# Fitting a minibinder to archease

A surface that mixes acids, lysines, serines and tyrosines poses a chemical problem: a binder must cover its nonpolar parts while giving its polar groups partners to replace the water they lose. The site considered here, on the archaeal protein archease, is such a surface. All structures and binding changes below are computed predictions, unconfirmed by measurement.

Target sequence: MIRIIEHTADIGIEVEGKNLEDAFSEAAIGLTSLMVYFEKILCIERREIRIESSDIESLLIKFLSEILYLFDAESMVFSSFEVKIEGNSLKAILCGERYSREKHGSKLNVKAVTYHMLQVDPSGKVRVIFDI

Starting binder, 79 residues: GRLEEYVRRIEEAVERGDMEELREILEEMARELSVEEFAEVAHALNDLPGNVSPSMRGVVDAFQALQHDVFIEMKRRAQ

Structure prediction before any mutation:
Amino acid sequence: MIRIIEHTADIGIEVEGKNLEDAFSEAAIGLTSLMVYFEKILCIERREIRIESSDIESLLIKFLSEILYLFDAESMVFSSFEVKIEGNSLKAILCGERYSREKHGSKLNVKAVTYHMLQVDPSGKVRVIFDI
Amino acid sequence: GRLEEYVRRIEEAVERGDMEELREILEEMARELSVEEFAEVAHALNDLPGNVSPSMRGVVDAFQALQHDVFIEMKRRAQ
């Protein structure tokens, strides 16, 4: 039986990309680097994801949450994130490989991507806070 | 189906801001679902951002963290 008890901790990243698409890619790299040793990830397998949202802030949350899902549920890590954004729709091509603790390590346990103090500037400045 | 019903129950509880009900639903899911079924519901709930009132975004954040904790524990116990 599982019983839930409360505790919280946070960590955040700020990235500056040359544009919004680049900032989303940099945020994905940042998230991945918090969880594993990014430099150990090889581009062996490609995945396409498509996300639609009501606003750009939620689009980032959904995008990073999908990366977290692929890590937690499907044991995948990615070293490359090719992001295209049109309005509030996103298409990304991810390249990476199957996660292995022995190869990629285990750094922080990221629980969730949050709206807390979220900033998404169209010019390419992003701040996002993760619950750990 | 059963999994879609969990998604709807969670979405409705988030809109009410009812964290106690959300915890109860997650505990029920942990008892009733396989790890794979839980992951399927969790994946569908990655659509929660943008689908609820902006005033409920703090509840979404809190729920996502609890969902993750439950999922990780379920996987640990299944191993």

The binder meets the target through helices 3 and 4. Each mutant is made from the working design, the best binder so far, and compared with it. Residues belong to the binder unless marked as the target's.

## 1. H68D

What happens when H68D puts an acid in helix 4?

Predicted binding is far weaker. H68 hydrogen-bonds to target D72 and the backbone of target V110, and rests against target K111. The mutant cannot be placed reliably, perhaps because aspartate repels target D72. H68 stays.

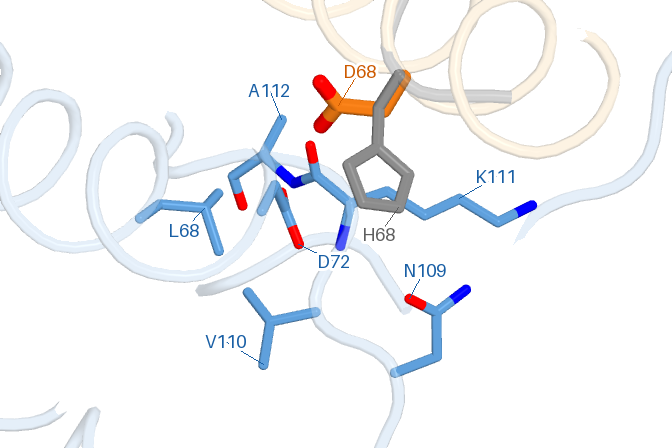
H68D overlaid on the earlier design's pose near target D72, V110 and K111, with the old side chain gray, the new one orange and target residues blue. The close-ups each come from a single predicted structure, whose polar contacts are dashed; the discussion ignores those that don't recur across predictions.

## 2. P49Q

How does P49Q, in helix 3, fare?

It is predicted to bind far worse. Proline lies against target I61, K62 and Y115. Glutamine still touches target I61 and hydrogen-bonds to target S65, but N46 loses its hold on that serine and G50 its bond to target Y115. New contacts elsewhere apparently cannot compensate. Proline, whose rigid ring may position its neighbors, is retained.

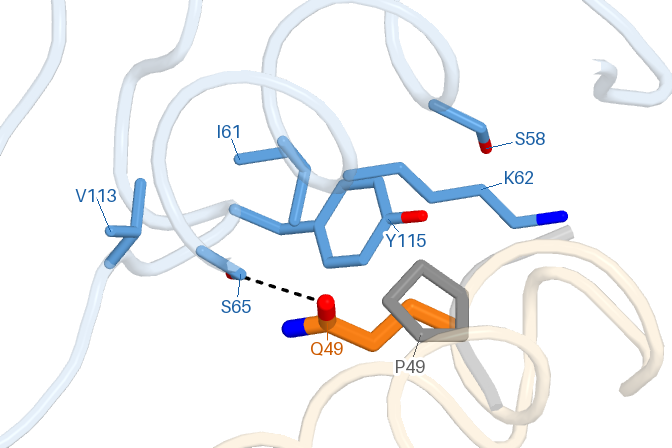
P49Q among target I61, K62, S65 and Y115.

## 3. E27Q

What follows when E27Q removes a charge from helix 2?

The mutant is far inferior by the score and is set aside. E27 has no consistent contact with the target, and the mutant yields no dependable model of the complex. The contacts do not explain this result.

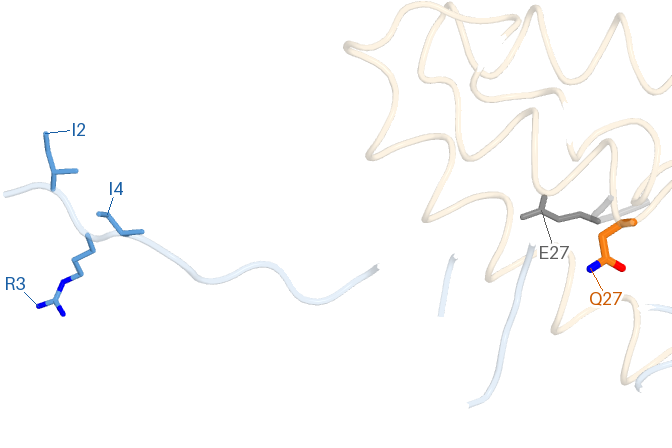
E27Q shown with target I2, R3 and I4.

## 4. Q64M

What does Q64M, an amide-to-thioether exchange in helix 4, do?

It is predicted to strengthen binding, and joins the working design. Both side chains only graze target K111 and A112, and R57 loses a hydrogen bond to target S58. Methionine may be easier to shield from water, but the contacts offer no clear reason.

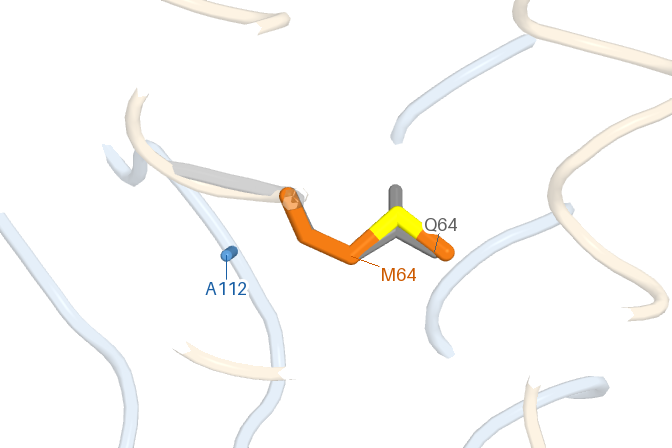
Q64M beside target A112.

## 5. P49D

How does helix 3 respond to P49D?

Predicted binding is much weaker, so proline remains. No reliable bound arrangement emerges. As with glutamine, losing the ring that fits against target I61, K62 and Y115 may disturb the local shape.

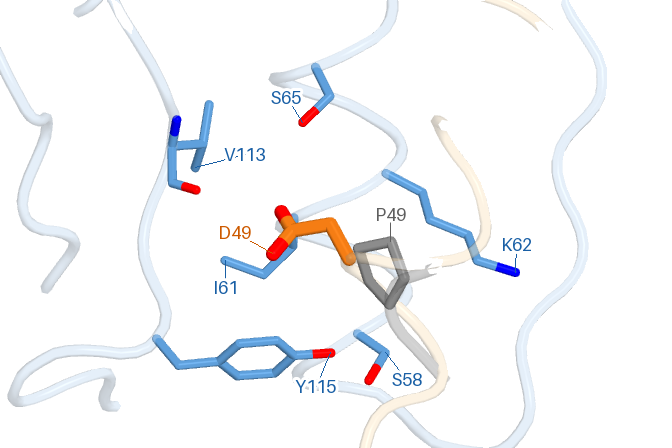
P49D overlaid on the earlier design's pose near target I61, K62 and Y115.

## 6. V60Y

What comes of adding an aromatic ring to helix 4 with V60Y?

Predicted binding is about the same. Valine only brushes target Y115, whereas tyrosine settles against it, and D47, P49 and A65 also gain contacts. More contact need not mean a better design, and V60 stays.

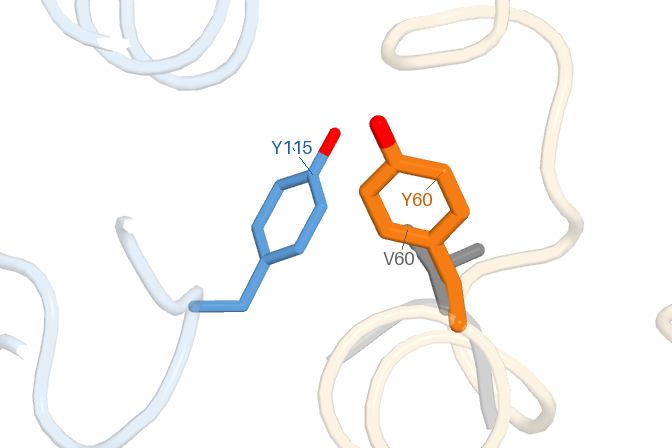
V60Y beside target Y115.

## 7. P49M and A65H

How do P49M in helix 3 and A65H in helix 4 fare together?

The pair is predicted to bind far worse, and neither is kept. Methionine loses proline's packing, although its backbone bonds to target Y115 in place of G50's. Histidine, where alanine made little contact, meets target K111 and hydrogen-bonds to target D131. The earlier proline mutants cast suspicion on P49M, but the two effects cannot be separated.

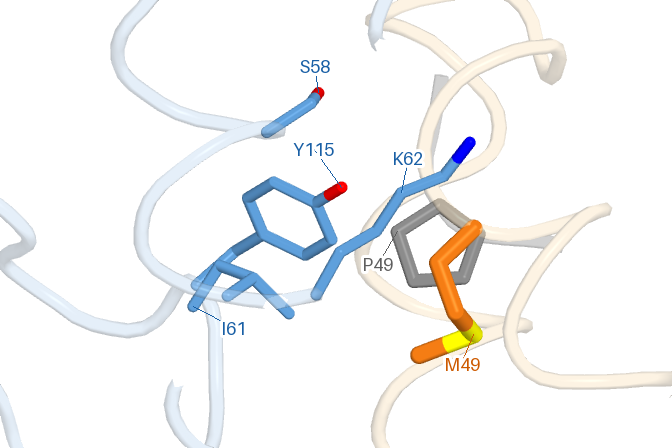
P49M with target S58, I61, K62 and Y115.

## 8. V60Y and H68R

What results from combining V60Y and H68R in helix 4?

This mutant is expected to be a much weaker binder, and is dropped. Y60 again lies against target Y115. R68 forms a salt bridge with target D72 and adds contacts to target L68 and N109. Since V60Y alone changed little, arginine is the likelier cause, possibly through its bulk.

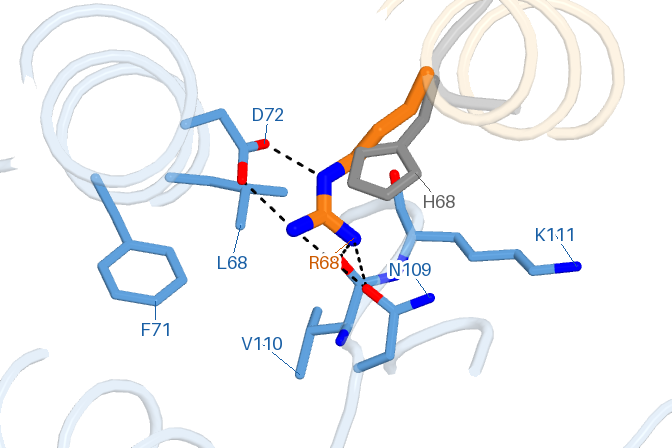
H68R among target L68, D72, N109 and K111.

## 9. A65D

What is the effect of A65D in helix 4?

It is predicted to weaken binding greatly. Alanine sits just within reach of target K111, A112 and D131, and the mutant's placement is uncertain. A larger, acidic group may crowd this spot or repel target D131. Alanine is retained.

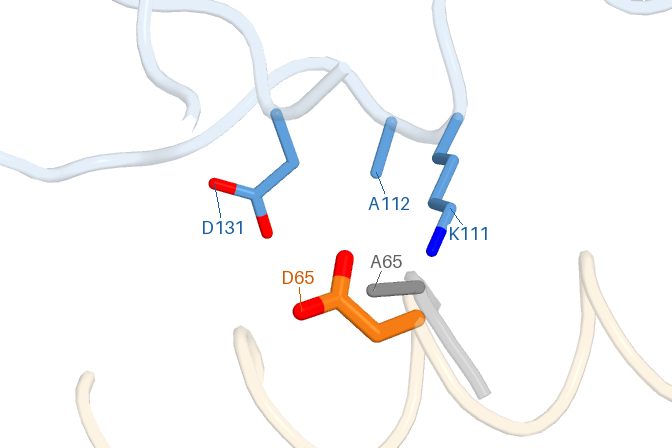
A65D with target K111, A112 and D131.

## 10. G50D

What is the effect of G50D in helix 3?

Predicted binding is stronger, and the mutation is carried forward. Glycine offers only backbone hydrogen bonds, to target S54, S58 and Y115. Aspartate hydrogen-bonds to target S53 and S54 and forms a salt bridge with target K62. R57 regains its bond to target S58, while P49 loses contact with target I61 and K62. Hydroxyl donors beside a positive charge suit a carboxylate, which probably explains the gain.

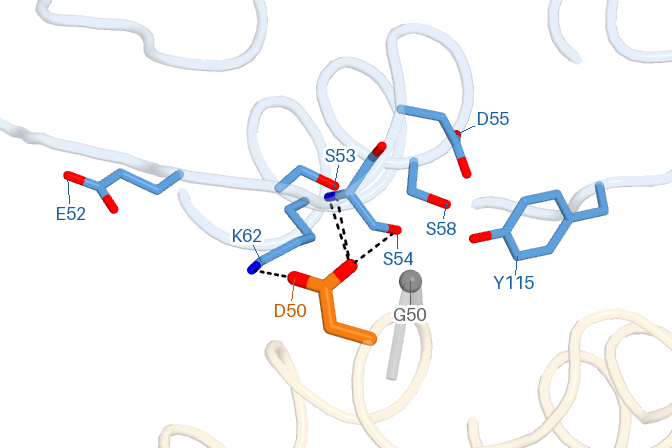
G50D near target S53, S54 and K62.

## 11. N46L and I72M

What happens with N46L in helix 3 plus I72M in helix 4?

The mutant is predicted to bind better, so both enter the working design. Asparagine touches target S65, while leucine also reaches target E66. Methionine rests against target D72, which isoleucine hardly met. Closer packing along these polar side chains may help, but neither mutation can be credited alone.

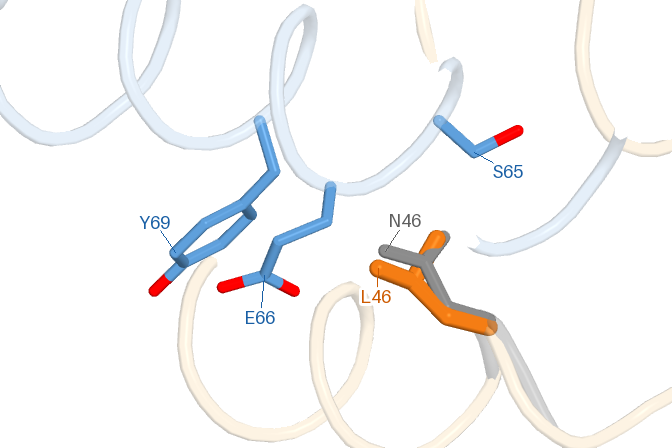
N46L with target S65, E66 and Y69.

## 12. H68R

How does H68R fare by itself?

It is inferior by the score, and histidine stays. Arginine turns the hydrogen bond with target D72 into a salt bridge, keeps the bond to target V110 and adds one to target N109. Confining a long, flexible cation beside target K111 may cost more than these contacts return.

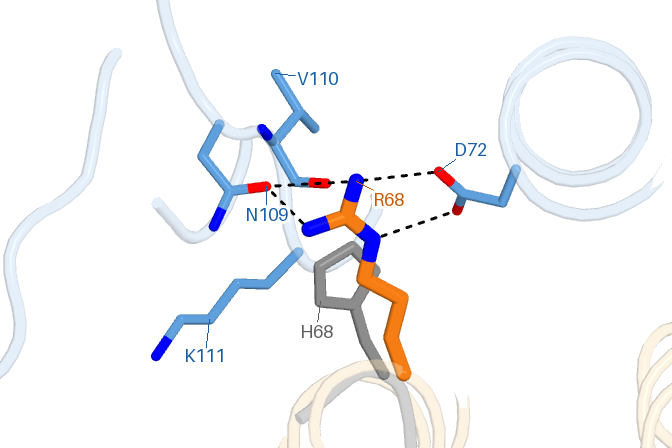
H68R with target D72, N109, V110 and K111.

## 13. H68N

What about H68N at the same helix 4 position?

Predicted binding is essentially unchanged, and H68 is kept. Asparagine preserves the hydrogen bond to target D72 and the contact with target K111, but loses the bond to the target V110 backbone. That bond seems dispensable when a compact, neutral donor occupies this position.

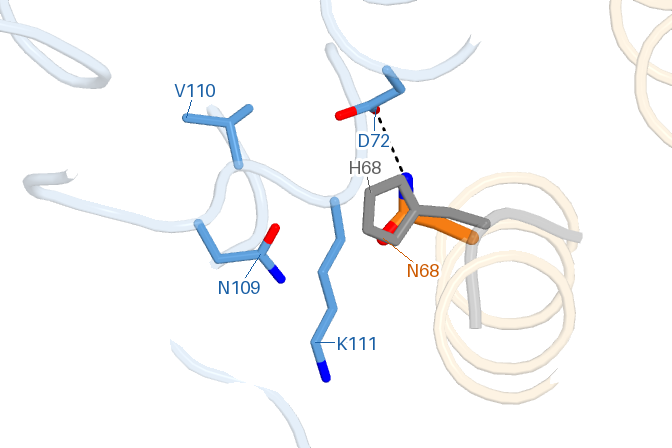
H68N with target D72, N109, V110 and K111.

## 14. R57Y

What does R57Y, trading charge for a ring in helix 4, do?

The mutant is predicted to bind about equally well. Tyrosine maintains contact with target Y115 but gives up the salt bridge to target D55 and the hydrogen bond to target S58. D50 also parts from target S53. Covering target Y115 may be this position's main job. The working design keeps R57.

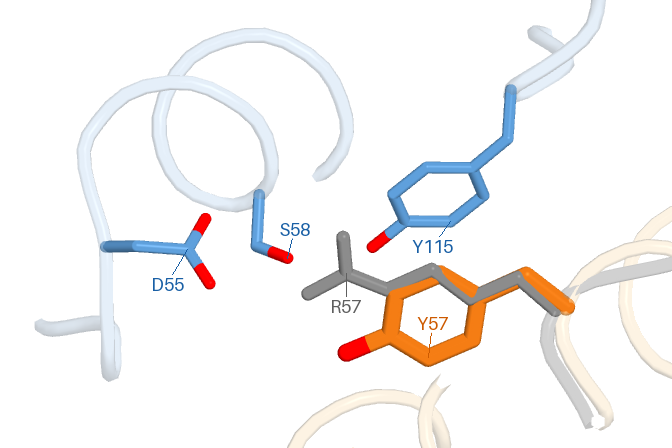
R57Y near target D55, S58 and Y115.

## 15. V60W and H68R

How does helix 4 take V60W together with H68R?

Predicted binding is weaker, and neither is adopted. Tryptophan reaches target Y115, where valine now has no lasting contact. Arginine pairs with target D72 but lacks histidine's bond to target V110. Among other shifts, D47 loses its salt bridge to target K62. The outcome resembles H68R alone, suggesting that tryptophan offers little compensation.

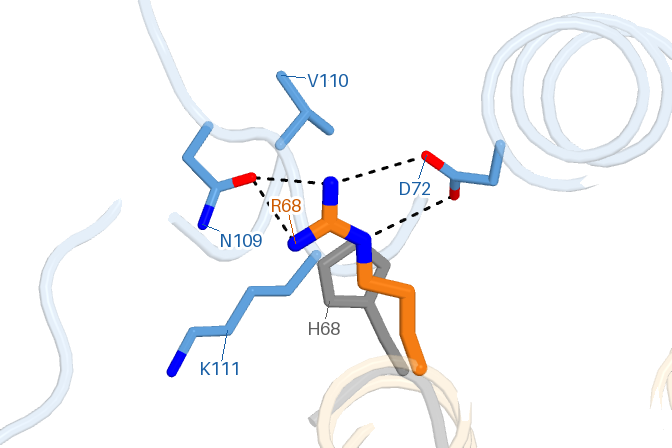
H68R in the double mutant, with target D72, N109, V110 and K111.

## 16. D61Y

What follows when D61Y replaces an acid in helix 4 with a ring?

The mutation is predicted to weaken binding sharply, so D61 stays. Aspartate sits against target T114 and Y115 and hydrogen-bonds to the latter's backbone. Tyrosine retains only the contact with target T114, and H68 switches a bond from target V110 to target N109. A short acceptor probably fits this backbone in a way the ring cannot.

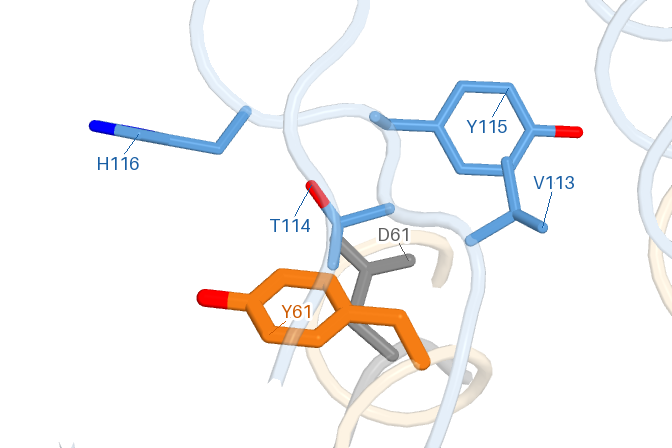
D61Y with target V113, T114, Y115 and H116.

## The final design

The best design carries N46L, G50D, Q64M and M72 from I72M. It is predicted to bind far better than the start, with a confidently modelled interface.

Final sequence: GRLEEYVRRIEEAVERGDMEELREILEEMARELSVEEFAEVAHALLDLPDNVSPSMRGVVDAFMALQHDVFMEMKRRAQ

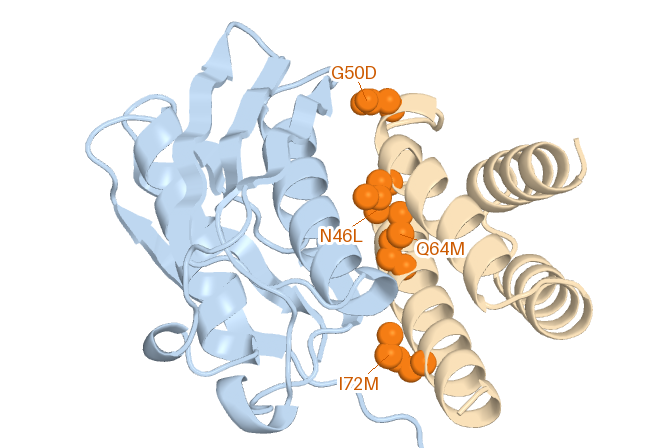
The final complex, with the target pale blue, the binder pale orange and side chains that differ from the start as orange spheres.

## What archease wants from a binder

On helix 3, the predictions favor proline at 49 and an aspartate at 50 facing target S53, S54 and K62. On helix 4, they favor a short acceptor at 61 for the target Y115 backbone, methionine over glutamine at 64, and a compact donor at 68, histidine or asparagine, for target D72. L46 and M72 are favored as a pair. Arginine or tyrosine serves at 57, and valine or tyrosine at 60.

The modelled interface also includes positions that were never varied: H43 against target E66 and Y69, D47 and D69 paired with target K62 and K111 respectively, and F71 and K75 at target D72.

The predictions argue against replacing P49, placing aspartate at 65 or 68, or using arginine at 68 or tyrosine at 61. They also favor keeping E27, although its role is unexplained.